Researcher: The target is a DNA-binding protein from Pseudomonadota: MALNPAFVHELSLLMQFDLSSTQQGLKVHSDAAPETVAAAARLFELGLTDHVDGGYLTPQGHEAAEALHMVRRKLGR

The starting design is a 71-residue minibinder: QSLREIAEEADENYNQYEADEAEYERAASGGVEQQVDLSPDESLYRLTRPDGTTRIFLRRDGKLYRLEKKQ

Folding the sequences together gives this model.
Amino acid sequence: MALNPAFVHELSLLMQFDLSSTQQGLKVHSDAAPETVAAAARLFELGLTDHVDGGYLTPQGHEAAEALHMVRRKLGR
Amino acid sequence: QSLREIAEEADENYNQYEADEAEYERAASGGVEQQVDLSPDESLYRLTRPDGTTRIFLRRDGKLYRLEKKQ
């Protein structure tokens, strides 16, 4: 399984959600880079966020983001 | 550094300059906005532009401030 550019953008955006606060949200502006806008929409389609441009993490999104942060930490990134 | 960590350090580690909504909107254009609500009257924003640079804004009691890290 390769890390194609679309997948990398989705992971990067998911990493930008702050797990230290339940009141942190995120918004990708409609004039942002097309690949970033697409990544936000994909996270929403997967049920990981509550709005097509970002919003808040769903319970499933929080679980995914937490796993990703754990991987990042173990790799020393 | 998380927005919550920035909020906790703001008084000691950041200068706060009055800003207006036009300045905020220009900083937000084309990018990704992160927001944390610290209280009913206080929110912190991080605006990441396409070139990767970031701007931090604080909204407190109806006023907007741009935060810059102290040297």

Where do they meet?

Modeller: The binder's second strand pairs with a target strand, Glu33 and Gln35 making backbone hydrogen bonds with target Lys27 and Gly25. Binder Val32 and Gln34 rest against target Leu26, and the preceding loop meets target His29 and Asp31. All structures here are computed, and every outcome compares predictions rather than measurements.

Researcher: Does mutating the binder with S29N and Q34H improve the fit?

Modeller: No, predicted binding worsens greatly. Originally, Ser29 hydrogen-bonds to target Asp31 and Gln34 to the backbone of target Gln16. The mutant has no reliable pose, and neither mutation can be blamed individually.

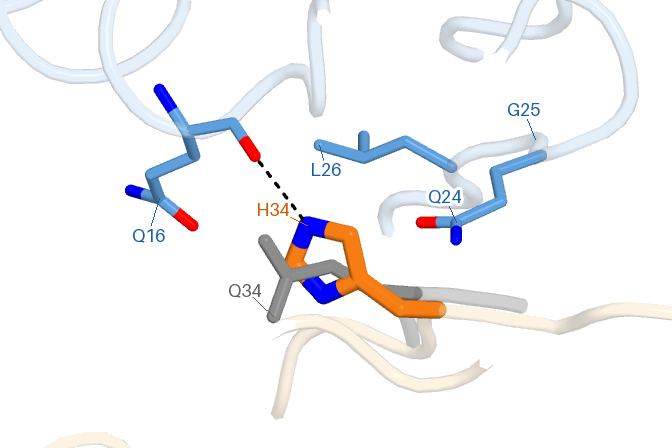
Q34H, with the old side chain gray, the new one orange, and target Gln16, Gln24, Gly25 and Leu26 blue. Each close-up shows one of several predicted models, with close polar atoms joined by dashes; only those that persist from model to model count as bonds in the text.

Researcher: Is G30E with E33I better, worse or the same as the start?

Modeller: Far worse, as modelled. Gly30's backbone originally bonds to target Asp31, and Glu33's side chain to target His29. The mutant's placement is uncertain, but isoleucine cannot make that side-chain bond.

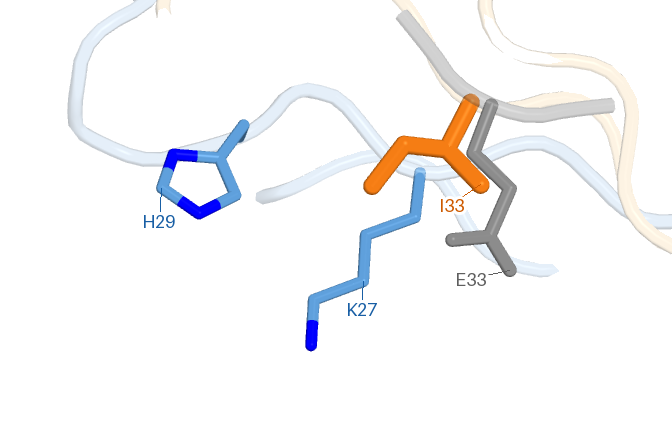
E33I beside target Lys27 and His29.

Researcher: How do A28K and G30E alter the interaction?

Modeller: The predicted interaction is greatly diminished, with no dependable pose. Ala28 only grazes target His29 beforehand. Glutamate replacing Gly30 might restrict the loop or repel target Asp31, though the lysine could also contribute.

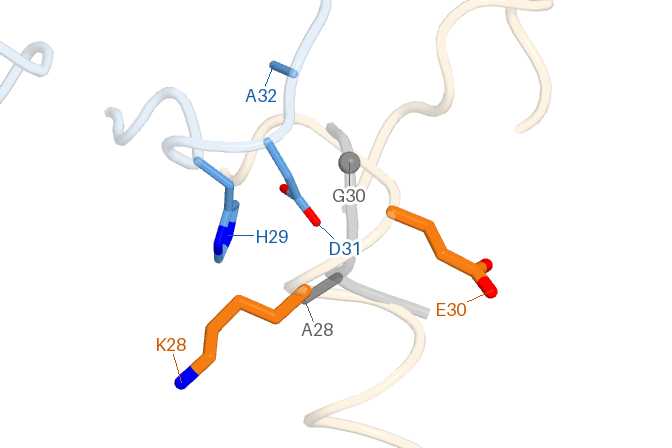
G30E and A28K laid onto the earlier design's pose, near target His29, Asp31 and Ala32.

Researcher: Is R4Q with A28L beneficial, detrimental or neutral?

Modeller: Detrimental, in the prediction. Arg4, in the first helix, merely brushes target Asp18, Ser20 and Ser21, and Ala28 is similarly peripheral. These light contacts don't explain the decline, and the new ones are uncertain.

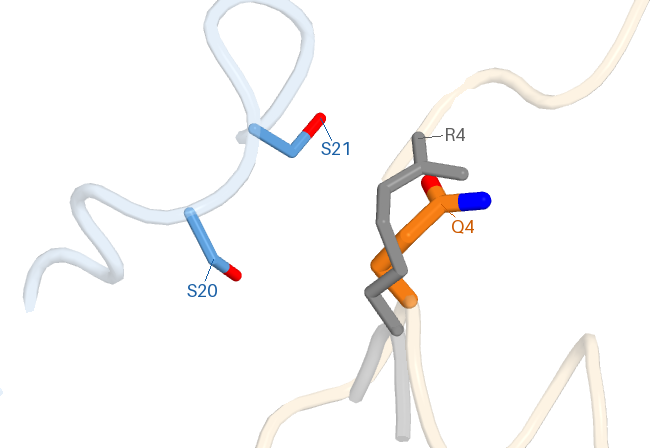
R4Q near target Ser20 and Ser21.

Researcher: Should we expect improvement from G31E with E33L?

Modeller: No, expect a steep decline. Gly31 originally pairs backbone to backbone with target His29. The mutant cannot be placed confidently, but losing both glycine's flexibility and Glu33's bond to that histidine may unsettle the strand's beginning.

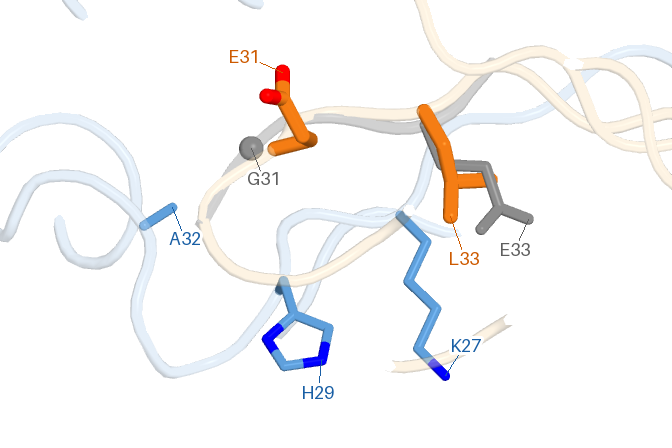
E33L and G31E near target Lys27, His29 and Ala32.

Researcher: Does E33Y alone improve complementarity?

Modeller: No, computed binding worsens sharply, leaving no trustworthy pose. This isolates binder position 33. Glutamate bonds to target His29 and puts negative charge near target Lys27, so a bulky, neutral ring plausibly suits these neighbours poorly.

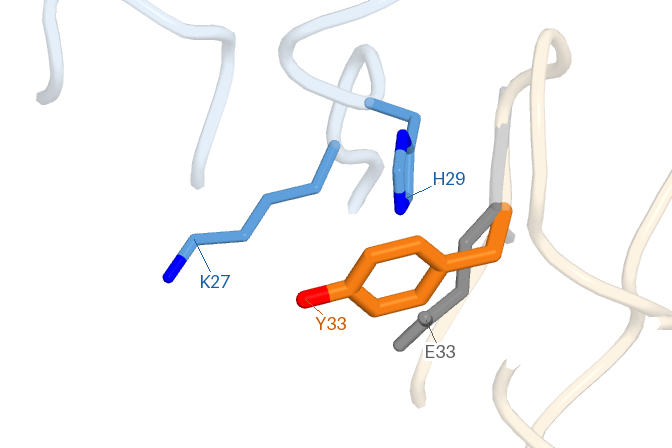
E33Y beside target Lys27 and His29.

Researcher: How does the G30E, E33L and L47I mutant compare?

Modeller: Far worse, by prediction, and its placement is unresolved. Leu47, in the third strand, has no stable target contact to lose, so suspicion falls on replacing Gly30 and Glu33. The start remains the best design so far.

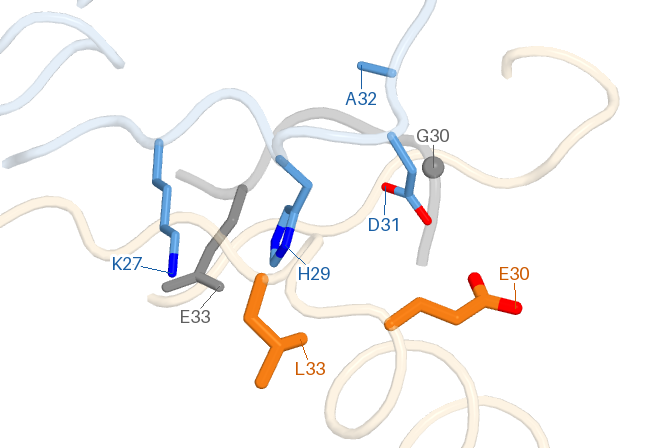
E33L and G30E laid onto the earlier design's pose, near target Lys27, His29, Asp31 and Ala32.

Researcher: What does P50E do to the interaction?

Modeller: The modelled interaction is enhanced. Proline in this binder loop makes no lasting target contact, whereas glutamate lies against target Ala33. Its longer reach or freer backbone may be responsible. P50E is carried forward.

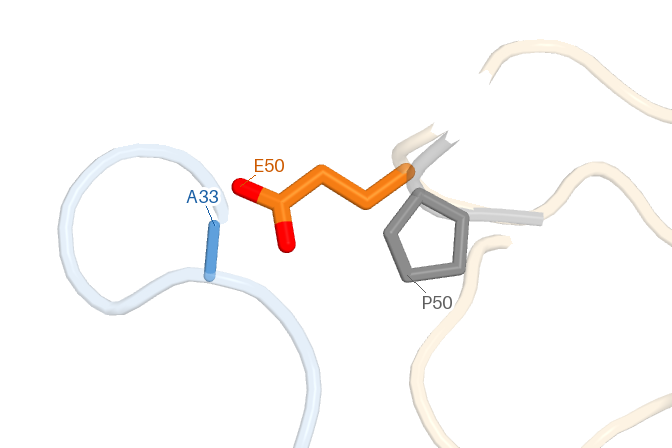
P50E beside target Ala33.

Researcher: Which label fits G30Y, V32Y and E33W together?

Modeller: Strongly detrimental, as predicted. Val32 previously nestles against target Leu26 and Val28, while Gly30 and Glu33 supply hydrogen bonds. Three large rings may crowd this stretch, though there is no credible pose to confirm it.

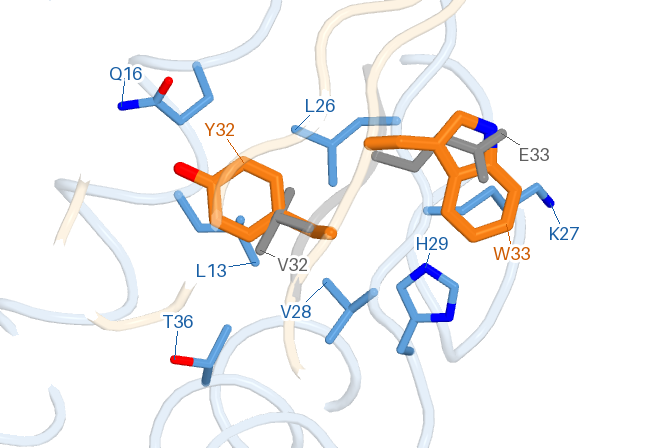
V32Y and E33W among target Gln16, Leu26, Lys27, Val28 and His29.

Researcher: Would Q34M with E50M improve the binder?

Modeller: No, expect no meaningful change. Met34 trades glutamine's hydrogen bond for broader packing against target Gln16, Phe17, Gln24, Gly25 and Leu26, while Met50 still touches target Ala33. Binder Ser2 and Arg4 settle against target Asp18 and Ser20, but Glu33 loses its bond to target His29. Gains and losses may cancel, and neither mutation is kept.

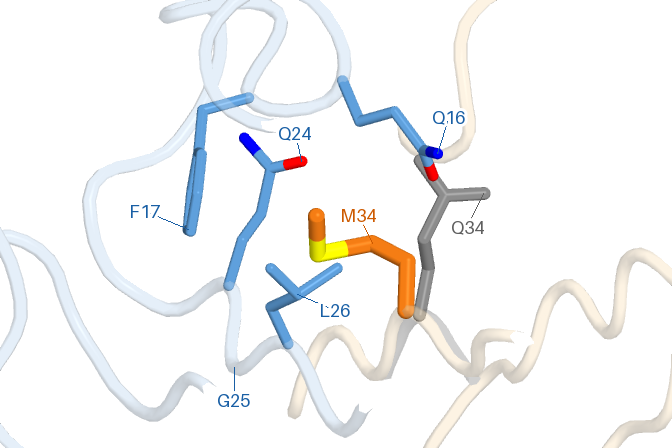
Q34M among target Gln16, Phe17, Gln24, Gly25 and Leu26.

Researcher: Do Q35H and V36L improve the fit?

Modeller: Yes, predicted binding improves. His35 keeps the backbone pairing with target Gly25, packs against it and target Tyr56, and hydrogen-bonds to that tyrosine, as a polar ring can. The longer Leu36 reaches target Gln24 as well as Gln23.

Binder Asp37 gains backbone pairing with target Gln23, and binder Ala28 and Glu33 close onto target His29 and Lys27, although binder Val32 leaves target Val28. The extended pairing may explain the gain. Both mutations are kept and share the credit.

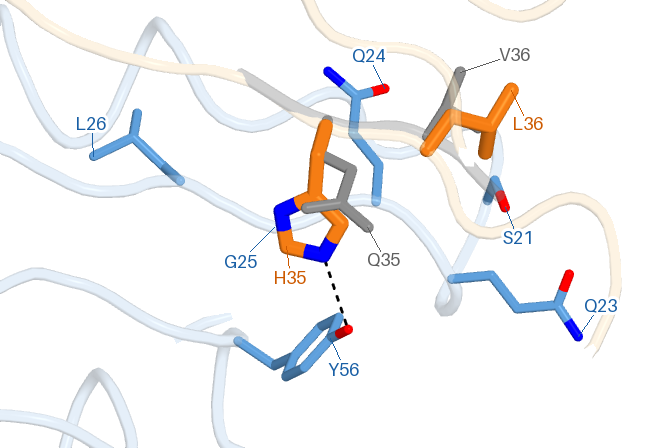
Q35H and V36L near target Gln23, Gln24, Gly25 and Tyr56.

Researcher: Is D37S better, worse or the same as the best design so far?

Modeller: About the same, as computed. Serine retains the backbone pairing with target Gln23 but loses aspartate's hydrogen bond to target Tyr56, suggesting that bond is dispensable. Asp37 stays.

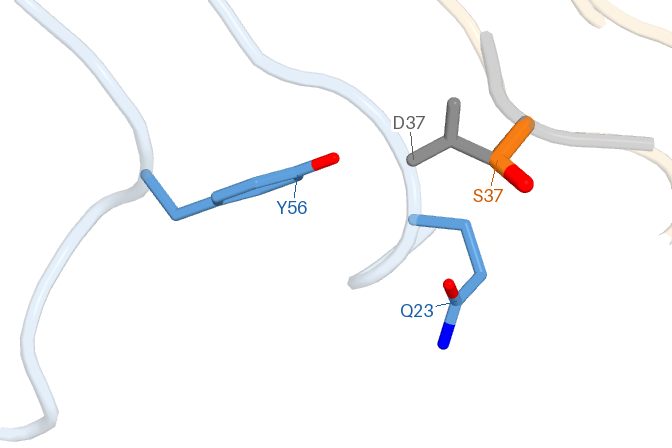
D37S beside target Gln23 and Tyr56.

Researcher: How does Q34S alter the interaction?

Modeller: It is predicted to weaken. Glutamine reaches the backbone of target Gln16, while the shorter serine bonds to target Gln24 instead. Binder Val32 regains target Val28 and His35 adds a bond to target Gly25, without compensating. Since methionine appears tolerated, a long, flexible side chain may be what counts. Gln34 stays.

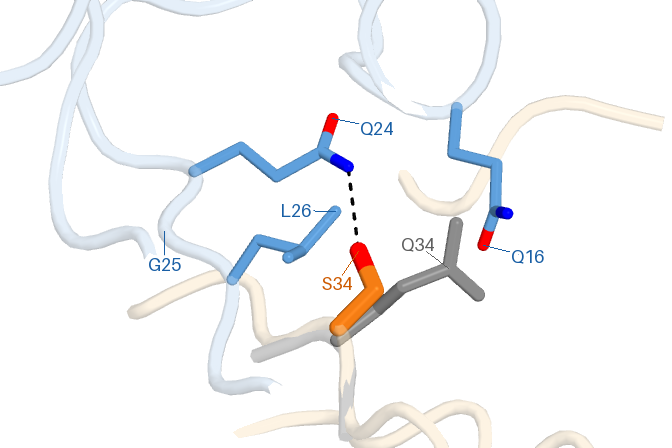
Q34S among target Gln16, Gln24, Gly25 and Leu26.

Researcher: Is Y24F with S29R beneficial, detrimental or neutral?

Modeller: Beneficial in the prediction, so both are kept. Neither ring at binder position 24, in the second helix, steadily contacts the target. Arg29 only skims target Asp31, where serine makes a hydrogen bond. Opposite charges might help, but the contacts don't explain the gain.

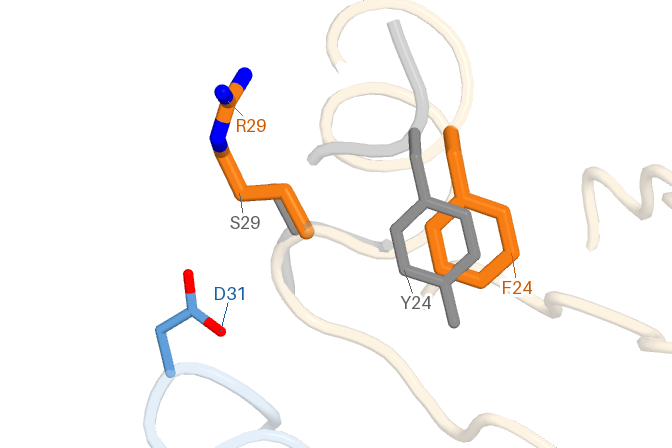
S29R and Y24F with target Asp31.

Researcher: Should V32Y on its own bring improvement?

Modeller: No, expect a decline. Valine touches target Leu26; tyrosine keeps that contact, adds target Val28 and Gln16, and hydrogen-bonds to the latter. Despite the added contacts, the ring's bulk may strain the strand pairing. Val32 stays.

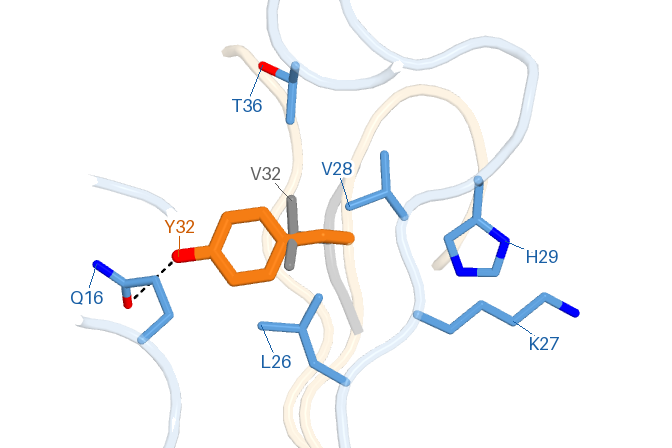
V32Y among target Gln16, Leu26, Lys27, Val28, His29 and Thr36.

Researcher: Do S2N, R4T and R49K improve complementarity?

Modeller: Yes, modelled binding improves. Asn2 rests against target Asp18 and Thr4 hydrogen-bonds to target Ser20, where their predecessors barely make contact. Binder position 49 has no steady contact either way. Compact polar groups may suit this target loop, but no mutation is isolated, and all three are kept.

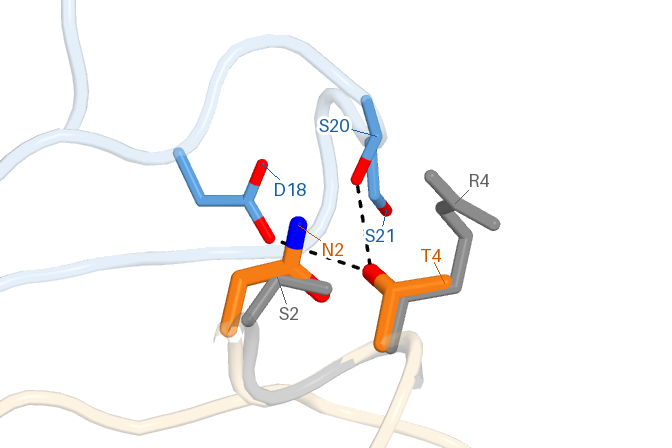
R4T and S2N near target Asp18, Ser20 and Ser21.

Researcher: Which design is best overall?

Modeller: The one carrying S2N, R4T, Y24F, S29R, Q35H, V36L, R49K and P50E, predicted to be far better than the start, with a confidently modelled interface: QNLTEIAEEADENYNQYEADEAEFERAARGGVEQHLDLSPDESLYRLTKEDGTTRIFLRRDGKLYRLEKKQ

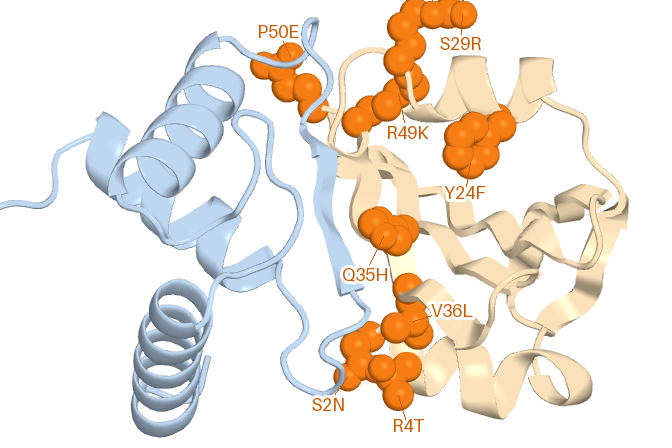
The final complex, with the target pale blue, the binder pale orange, and side chains that differ from the start as orange spheres.

Researcher: What does this target want from a binder?

Modeller: The predictions favor backbone pairing from binder positions 31, 33, 35 and 37 to target His29, Lys27, Gly25 and Gln23. Along the binder's strand, they favor compact, hydrophobic Val32, acidic Glu33, a long, flexible side chain at 34, and His35 with Leu36 to meet target Tyr56 and Gln24. Position 37 accepts aspartate or serine. At the edges, they favor a residue at 50 that reaches target Ala33 and, less certainly, small polar residues at 2 and 4 and Phe24 with Arg29.

They disfavor tyrosine at 32 or 33 and serine at 34. Binder Gly30 and Gly31 also look best left alone, although their replacements only appear alongside other mutations.